Scientist: The target is the bacterial TnpV protein: MNRYGRQAETMWKQACPGRYAALEDPEAFFTGLGKLAMEMVLDLEVKIAGPDVPGEAYLEKVGRLNAARNQAEEVARAEILAPPETEEPDEEDEDPGDPGSNLLAWINRHEHQSSQEDELD

The starting minibinder is: SKPKKVFELFPRQQKAFLQLLISASELLEKAGIEKIKKLDPDALALYEELAKKAKEDPESIKYIDIDDFDKIMDFIREVRQ

Folding the sequences together gives this model.
Amino acid sequence: MNRYGRQAETMWKQACPGRYAALEDPEAFFTGLGKLAMEMVLDLEVKIAGPDVPGEAYLEKVGRLNAARNQAEEVARAEILAPPETEEPDEEDEDPGDPGSNLLAWINRHEHQSSQEDELD
Amino acid sequence: SKPKKVFELFPRQQKAFLQLLISASELLEKAGIEKIKKLDPDALALYEELAKKAKEDPESIKYIDIDDFDKIMDFIREVRQ
Repeated sequence: MNRYGRQAETMWKQACPGRYAALEDPEAFFTGLGKLAMEMVLDLEVKIAGPDVPGEAYLEKVGRLNAARNQAEEVARAEILAPPETEEPDEEDEDPGDPGSNLLAWINRHEHQSSQEDELD
Repeated sequence: SKPKKVFELFPRQQKAFLQLLISASELLEKAGIEKIKKLDPDALALYEELAKKAKEDPESIKYIDIDDFDKIMDFIREVRQ
């Protein structure tokens, strides 16, 4: 299991222990996620970095490649390693507008999603 | 010790896997005949089958045999090199 698989296992244990416990073979699953993420990082970093920049200094190229790797890893973490969003409603992707008090909307997000069990996030 | 194991892909991971299959397809189109001859022919055949299924129905790749998945990941790496 590579570092991406270990990261994913940690996130799943914390975010969705029920789904984690339901996995028949966690080691095989996170090993597979880690491999998928690694190939995605390698694919994306080339696409993000783009072609060589004419006249670019060595340190400028290193910085651009490092930034590309970091961005690719952020994408892989969000798309591959993070637990599925089916555990909770995803208010971040779609919020068609909450008319009413801004403070009340914030309170309802925290209480509505967890009813009486989750007073805090 | 021989139970068939599958790798379950959720929707985001299905999209990511599909993107990898597409990226490999683009590289294969640019590859010369000498590169293609050096690729594992069993892995190439499996890649083409999965790429076709995934393009026609992305949910068709929700469960993948782990040995097949590993072979595809190795293949994608080799195509990129």

Colleague: Every structure and outcome here is a computed prediction, with no experimental confirmation.

Scientist: Consider Arg12→Glu and Phe69→Ile in the binder. Do they raise, lower or preserve binding?

Colleague: They lower predicted binding sharply. Glu12 loses arginine's hydrogen bond to the backbone of target Ala78 and sets an acid against target Glu79. The smaller Ile69 no longer reaches target Leu36. Either could hurt, and the starting design remains the incumbent.

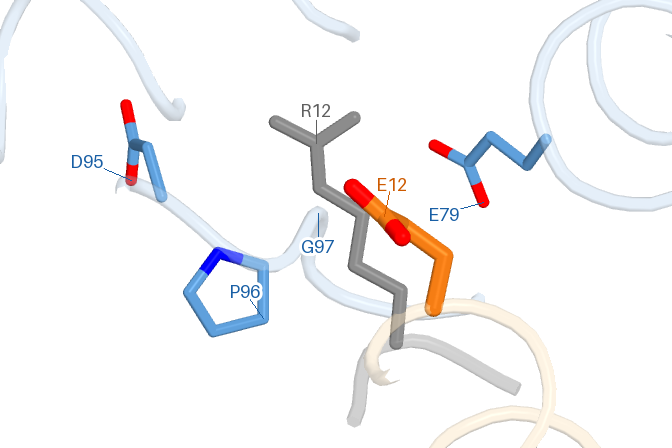
Arg12→Glu near target Glu79, with the old side chain gray, the new one orange and target residues blue. In every panel, a dashed line is a polar contact in that particular model; the description keeps to bonds found in a majority of the models.

Scientist: Is the combination Leu9→Glu, Phe69→Tyr and Asp70→Asn favourable or unfavourable?

Colleague: Favourable, as modelled, so it becomes the incumbent. Tyr69 adds a hydroxyl and hydrogen-bonds to the backbone of target Gly32. Asn70 holds target Lys35 by a hydrogen bond in place of a salt bridge, and loop position 9 grazes target Arg19 instead of Leu36. The binder shifts, and its Arg80 gains a salt bridge to target Asp43. No single mutation can take the credit.

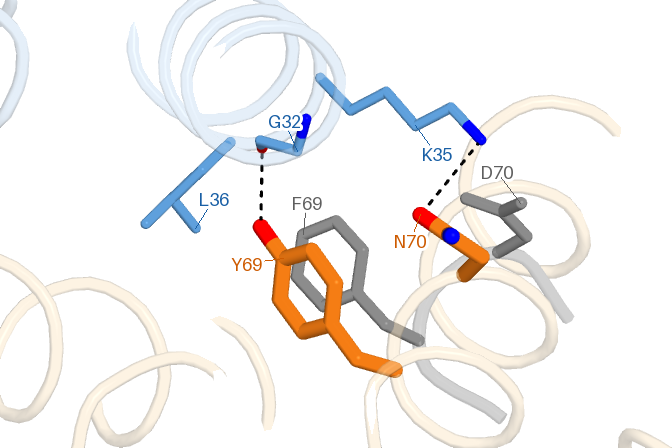
Phe69→Tyr and Asp70→Asn beside target Gly32, Lys35 and Leu36.

Scientist: Would it bind better or worse after Phe10→Thr and Lys15→Arg?

Colleague: Worse, by prediction. The binder's loop residue Phe10 rests against target Trp12 and Phe29, while threonine reaches only Phe29. Arg15 merely brushes target Glu79, so lost aromatic contact is the likelier cause.

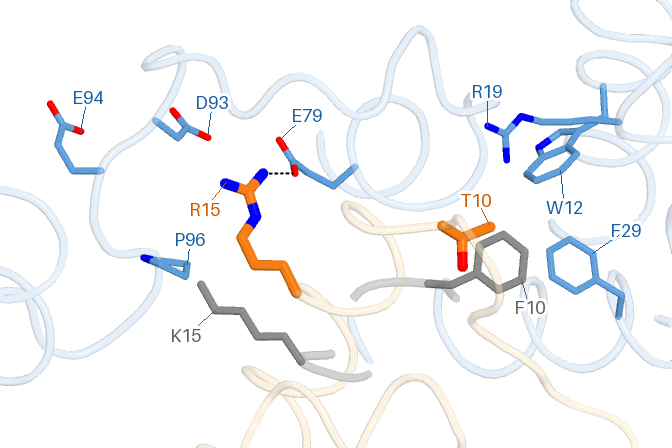
Phe10→Thr and Lys15→Arg with target Trp12, Phe29 and Glu79.

Scientist: If we make Lys4→Glu and Pro11→Asn, do we lose affinity?

Colleague: Yes, predicted affinity falls steeply, and no reliable complex emerges. Lys4 lies near target Asp25, which might repel glutamate. Pro11 has no lasting target contact, but its rigid ring may shape the start of the binder's first helix.

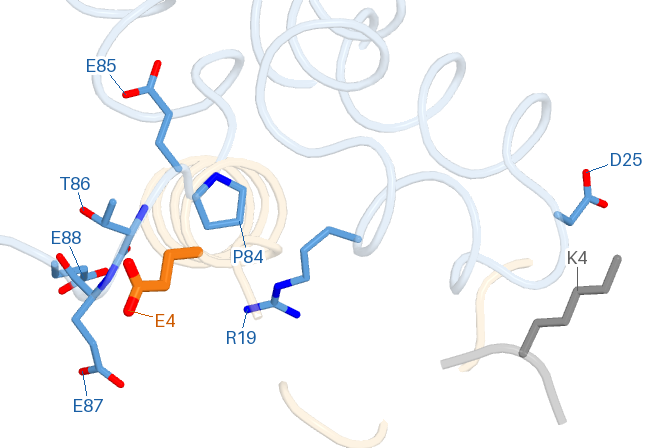
Lys4→Glu overlaid on the earlier pose, with target Arg19 and Asp25.

Scientist: In what direction, if any, would Lys15→Arg and Met73→Ile move binding?

Colleague: Predicted binding stays put, and so does the incumbent. Ile73 keeps methionine's contacts with target Lys35 and Leu36 but drops Glu39, so another hydrophobic side chain seems tolerable. Arg15 makes no stable contact, and its presence here strengthens the suspicion that removing Phe10 causes the earlier decline.

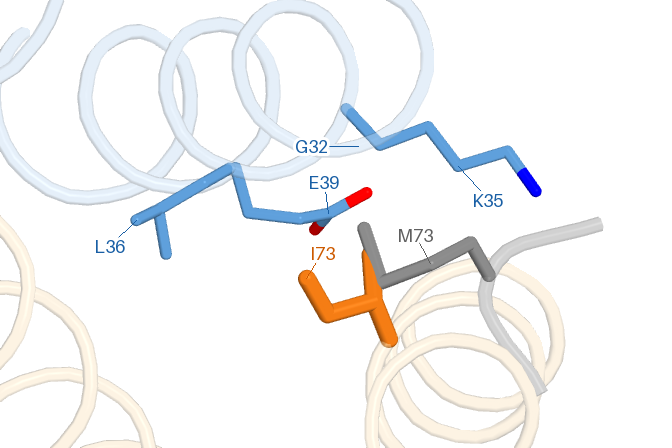
Met73→Ile with target Lys35, Leu36 and Glu39.

Scientist: Take Leu20→Ala, Asp74→Ser and Arg80→Lys. Is binding raised, lowered or preserved?

Colleague: Greatly lowered, in the prediction. The small Ala20 gives up leucine's contact with target Glu39. Ser74 reduces a salt bridge with target Lys35 to a hydrogen bond. Lys80 still pairs with target Glu39 and Asp43 but leaves Leu42. These losses may add up.

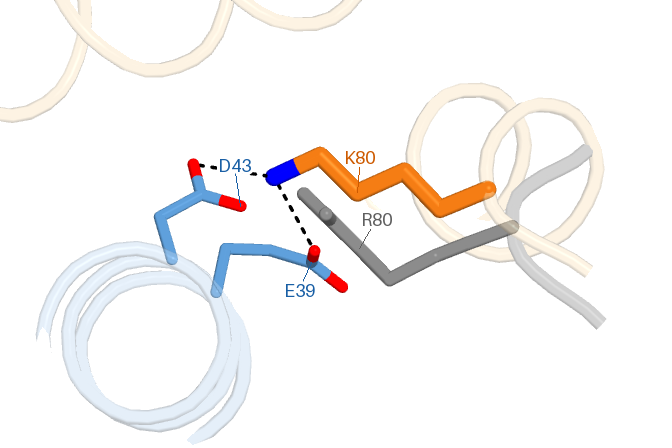
Arg80→Lys facing target Glu39 and Asp43.

Scientist: Are Lys4→Gly, Ala16→Tyr and Arg77→Trp favourable or unfavourable?

Colleague: Unfavourable, as computed. Tyr16 reaches target Glu39 and Met40, bonding to their backbones, but loses alanine's contact with Ile80. Trp77 exchanges target Glu39 for Leu42, and Gly4 loses a faint touch on target Asp25. The binder shifts, so the added bulk may displace useful contacts.

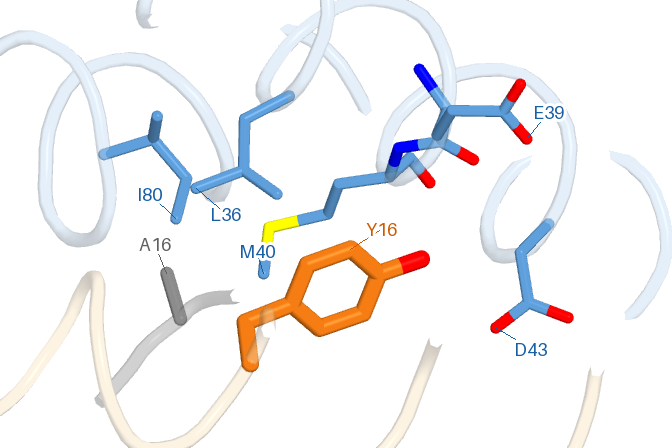
Ala16→Tyr among target Leu36, Glu39, Met40 and Ile80.

Scientist: Better or worse after Gln13→Pro and Arg80→Lys?

Colleague: Far worse, by prediction. Gln13 hydrogen-bonds to the backbone of target Ile80. Proline keeps contact with target Leu33 but cannot donate that bond, and it may distort the binder's helix. Lys80 again loses target Leu42, so both mutations are suspects.

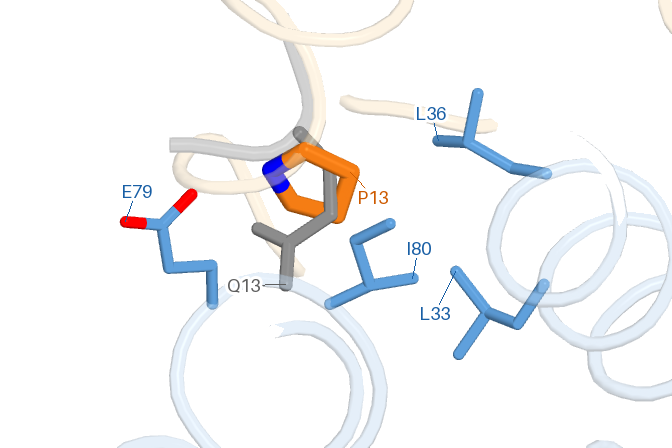
Gln13→Pro with target Leu33 and Ile80.

Scientist: Do Glu9→Pro and Ala16→Leu cost affinity?

Colleague: No, predicted affinity is about the same, and the incumbent stays. Leu16 retains target Leu36 and Ile80 and adds Met40, a fitting hydrophobic setting, while Pro9 leaves target Arg19. As the pose moves, binder Phe17 loses target Leu36, so gains and losses may cancel.

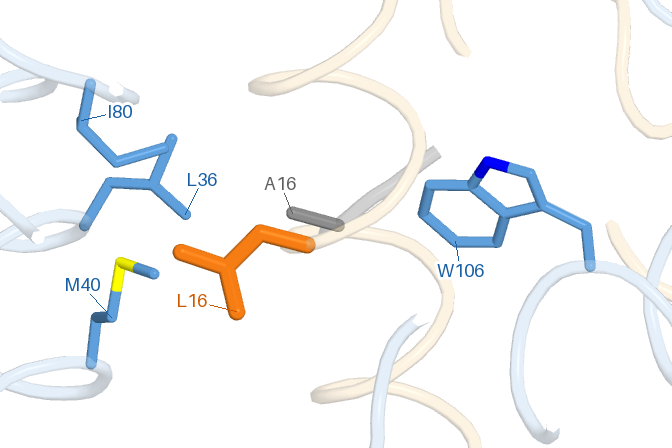
Ala16→Leu among target Leu36, Met40 and Ile80.

Scientist: Which way, if any, would Ser23→Tyr, Ile66→Phe and Arg80→Asp move binding?

Colleague: Far downward, as modelled. Asp80 replaces salt bridges to target Glu39 and Asp43 with a negative charge close to Glu39, where repulsion is likely. Tyr23 loses serine's hydrogen bond to target Asp43. Phe66 settles against target Ala28 and Phe29 without rescuing the design.

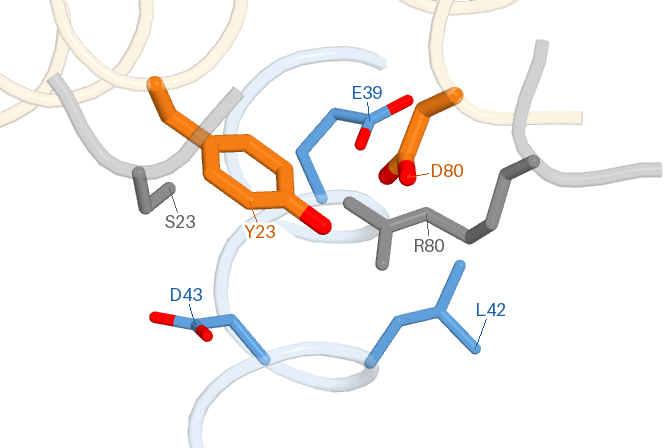
Arg80→Asp and Ser23→Tyr with target Glu39, Leu42 and Asp43.

Scientist: Consider Lys4→Gln, Phe17→Lys and Arg80→Leu. Do they raise, lower or preserve binding?

Colleague: They lower expected binding drastically, leaving the binder's placement uncertain. In the incumbent, Lys4 skims target Asp25, Phe17 covers target Leu36, and Arg80 pairs with the target's acids. Putting a charge on a hydrophobic patch while removing one from an acidic patch plausibly harms both.

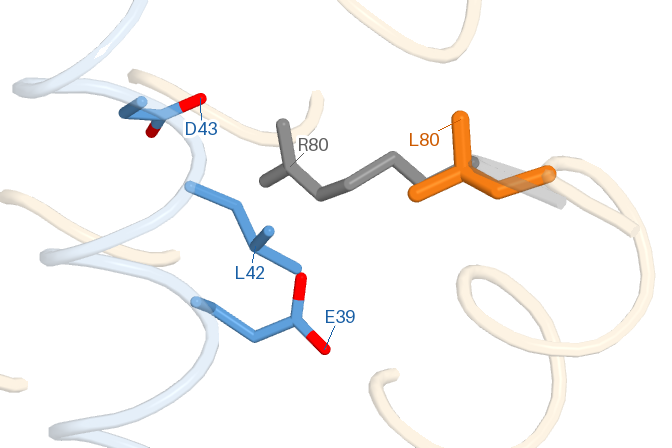
Arg80→Leu overlaid on the earlier pose, with target Glu39, Leu42 and Asp43.

Scientist: Is Phe10→Ser with Tyr69→Phe favourable or unfavourable?

Colleague: Strongly unfavourable, in the prediction. Ser10 loses both Trp12 and Phe29 on the target. Phe69 regains target Leu36 but lacks the hydroxyl to bond with Gly32. This fits a need for the ring at binder position 10, though the effects cannot be separated.

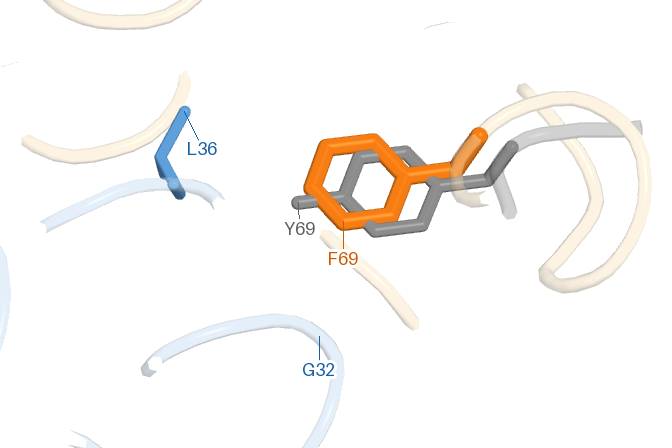
Tyr69→Phe beside target Gly32 and Leu36.

Scientist: Would binding be better or worse after Lys2→Pro and Leu20→Val?

Colleague: Better, as predicted, and this design becomes the incumbent. Leu20 leans on target Glu39, whereas the shorter valine nestles against Leu36, Glu39 and Met40 in a shifted pose. Pro2 gives up a slight touch on target Glu24, and binder Arg80 loses its salt bridge to target Asp43. Valine may let the helices fit more snugly, though proline could contribute.

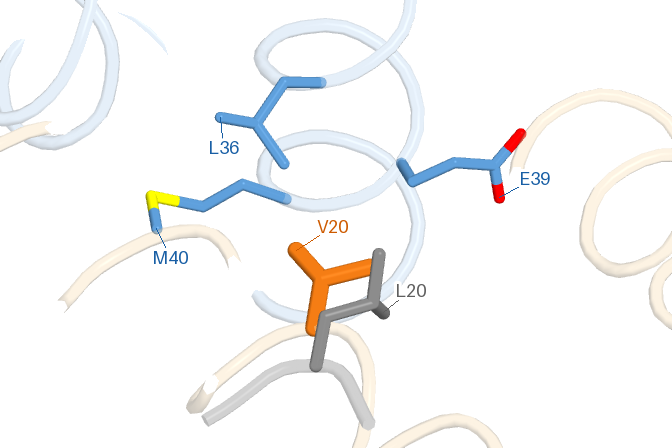
Leu20→Val with target Leu36, Glu39 and Met40.

Scientist: If we make Leu18→Phe, Leu21→Tyr and Leu28→Ile, do we lose affinity?

Colleague: Yes, computed affinity plunges, with no dependable pose. Leu18 and Leu21 lightly touch target Pro99 and Leu103 respectively, and Leu28 sits against target Trp106. Larger rings and altered branching might disturb that face or the binder's own fold.

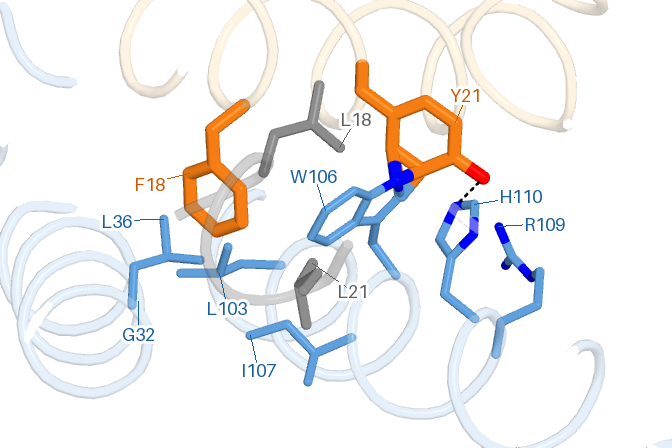
Leu18→Phe and Leu21→Tyr with target Leu103, Trp106 and Ile107.

Scientist: In what direction, if any, do Glu9→Leu and Asp67→Glu move binding?

Colleague: Downward, by prediction. Leu9 loses a glancing contact with target Arg19, and position 67 has no stable contact either way, so local contacts explain little. The effect may be indirect: the pose shifts, parting binder Phe10 from target Phe29 and binder Arg12 from target Ala82.

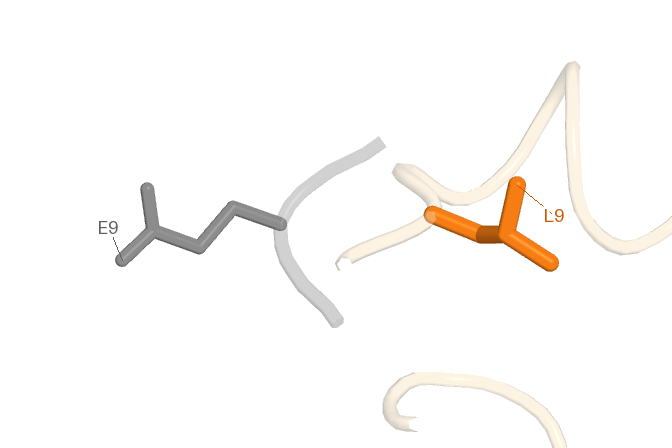
Glu9→Leu, with no target residue close enough to draw.

Scientist: Take Arg12→Gln, Leu28→His and Met73→Glu. Is binding raised, lowered or preserved?

Colleague: Predicted binding is much lower, and the complex is uncertain. The incumbent's Arg12 bonds to the backbone of target Ala78, Ala82 and Pro83 and pairs with Glu87, a network that neutral glutamine is unlikely to match. His28 brings polarity to the contact with target Trp106, and Glu73 would put an acid by target Leu36 and Glu39. Each could hurt.

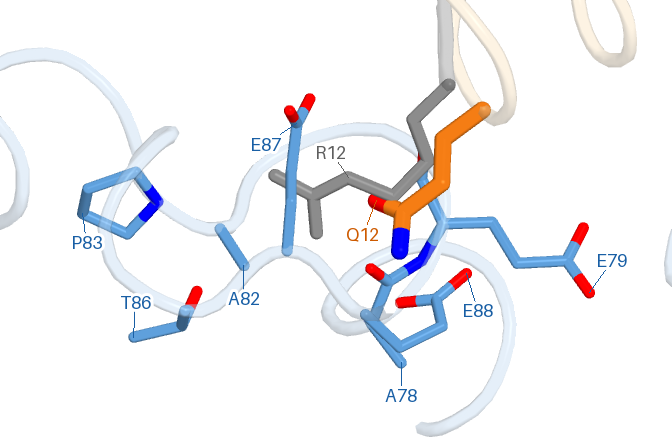
Arg12→Gln overlaid on the earlier pose, with target Ala78, Ala82, Pro83 and Glu87.

Scientist: Are Gln19→Arg and Leu27→Arg favourable or unfavourable?

Colleague: Unfavourable, as modelled. From positions with little or no previous contact, Arg19 forms a salt bridge with target Glu79, and Arg27 with target Asp43. The binder shifts and its Arg77 leaves target Leu42, but the contacts do not clearly explain the decline.

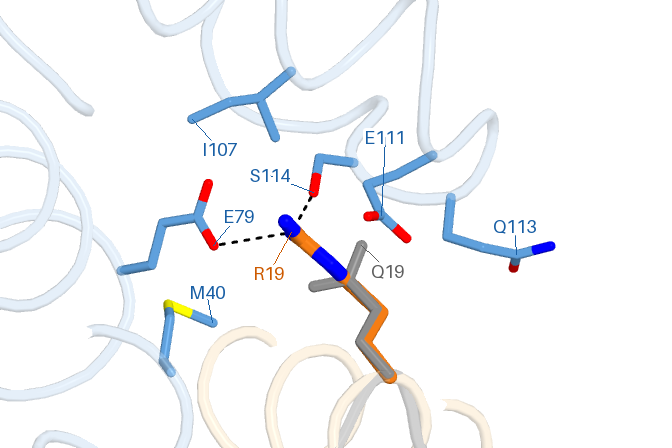
Gln19→Arg with target Met40 and Glu79.

Scientist: Better or worse after Leu27→Arg and Ala54→Gly?

Colleague: Neither; predicted binding is similar, and the incumbent stays. Arg27 again pairs with target Asp43, and Gly54 newly brushes target Leu103 and Ile107, while binder Arg77 loses target Glu39 and Leu42. This casts suspicion on Arg19 in the previous design without isolating it.

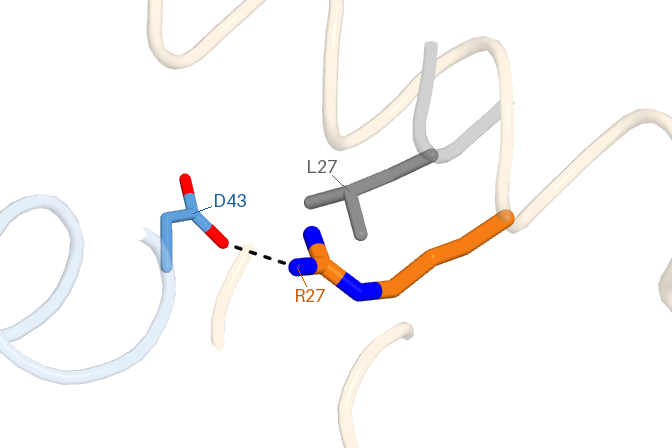
Leu27→Arg beside target Asp43.

Scientist: Do we lose affinity with Pro11→Leu, Tyr47→Lys and Arg77→Val?

Colleague: Yes, expected affinity falls a long way, and no trustworthy pose remains. Tyr47 lies against target Trp106, and Arg77 stretches across target Glu39 and Leu42. Lysine lacks the ring and valine the reach, while losing Pro11 may loosen the binder's backbone.

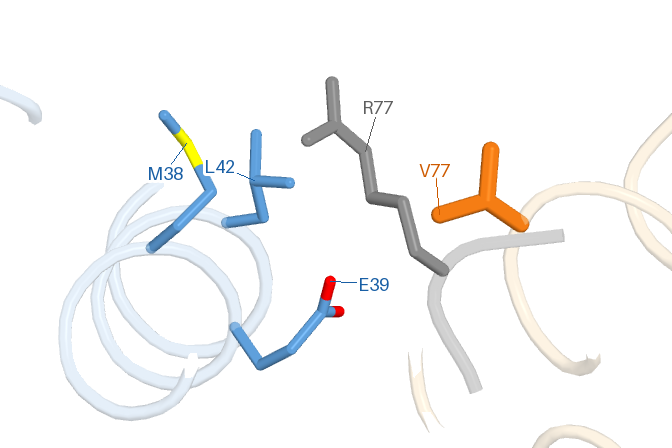
Arg77→Val overlaid on the earlier pose, with target Met38, Glu39 and Leu42.

Scientist: Which design is best overall?

Colleague: The one carrying Lys2→Pro, Leu9→Glu, Leu20→Val, Phe69→Tyr and Asp70→Asn. It is predicted to bind better than the start, with a confidently modelled interface.

Its sequence is: SPPKKVFEEFPRQQKAFLQVLISASELLEKAGIEKIKKLDPDALALYEELAKKAKEDPESIKYIDIDDYNKIMDFIREVRQ

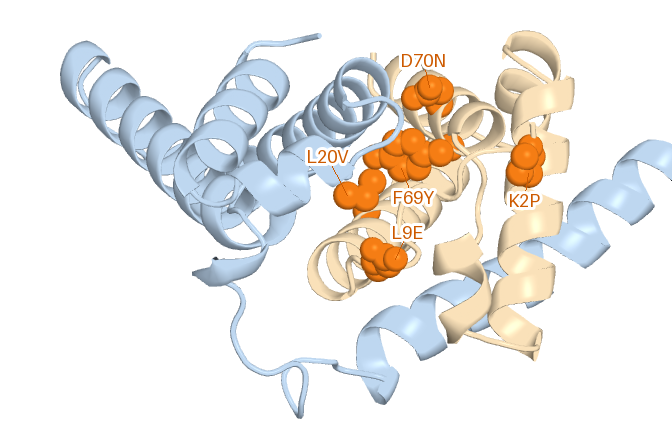
The final complex, with the target pale blue, the binder pale orange and side chains that differ from the start as orange spheres.

Scientist: What does this target want from a binder?

Colleague: The mutations come in groups, so individual preferences are inferences. The predictions favour hydrophobic cover around target Leu36, Met40 and Ile80, from alanine or leucine at binder position 16, Phe17, a compact Val20, and methionine or isoleucine at 73. They also favour an aromatic Phe10 against target Trp12 and Phe29, and binder Leu28 and Tyr47 against target Trp106.

For polar contacts, they favour binder Arg12, Gln13 and Tyr69 donating hydrogen bonds to the target backbone, and binder Asn70 and Asp74 meeting target Lys35. Around target Glu39, Leu42 and Asp43, they favour the binder's small, polar Ser23 and long, positive Arg77 and Arg80.

They argue against shrinking binder Phe10, replacing its Pro11, putting proline at 13, facing target acids with more acids, or adding charge to hydrophobic contacts. Extra salt bridges or larger rings do not by themselves ensure better predicted binding.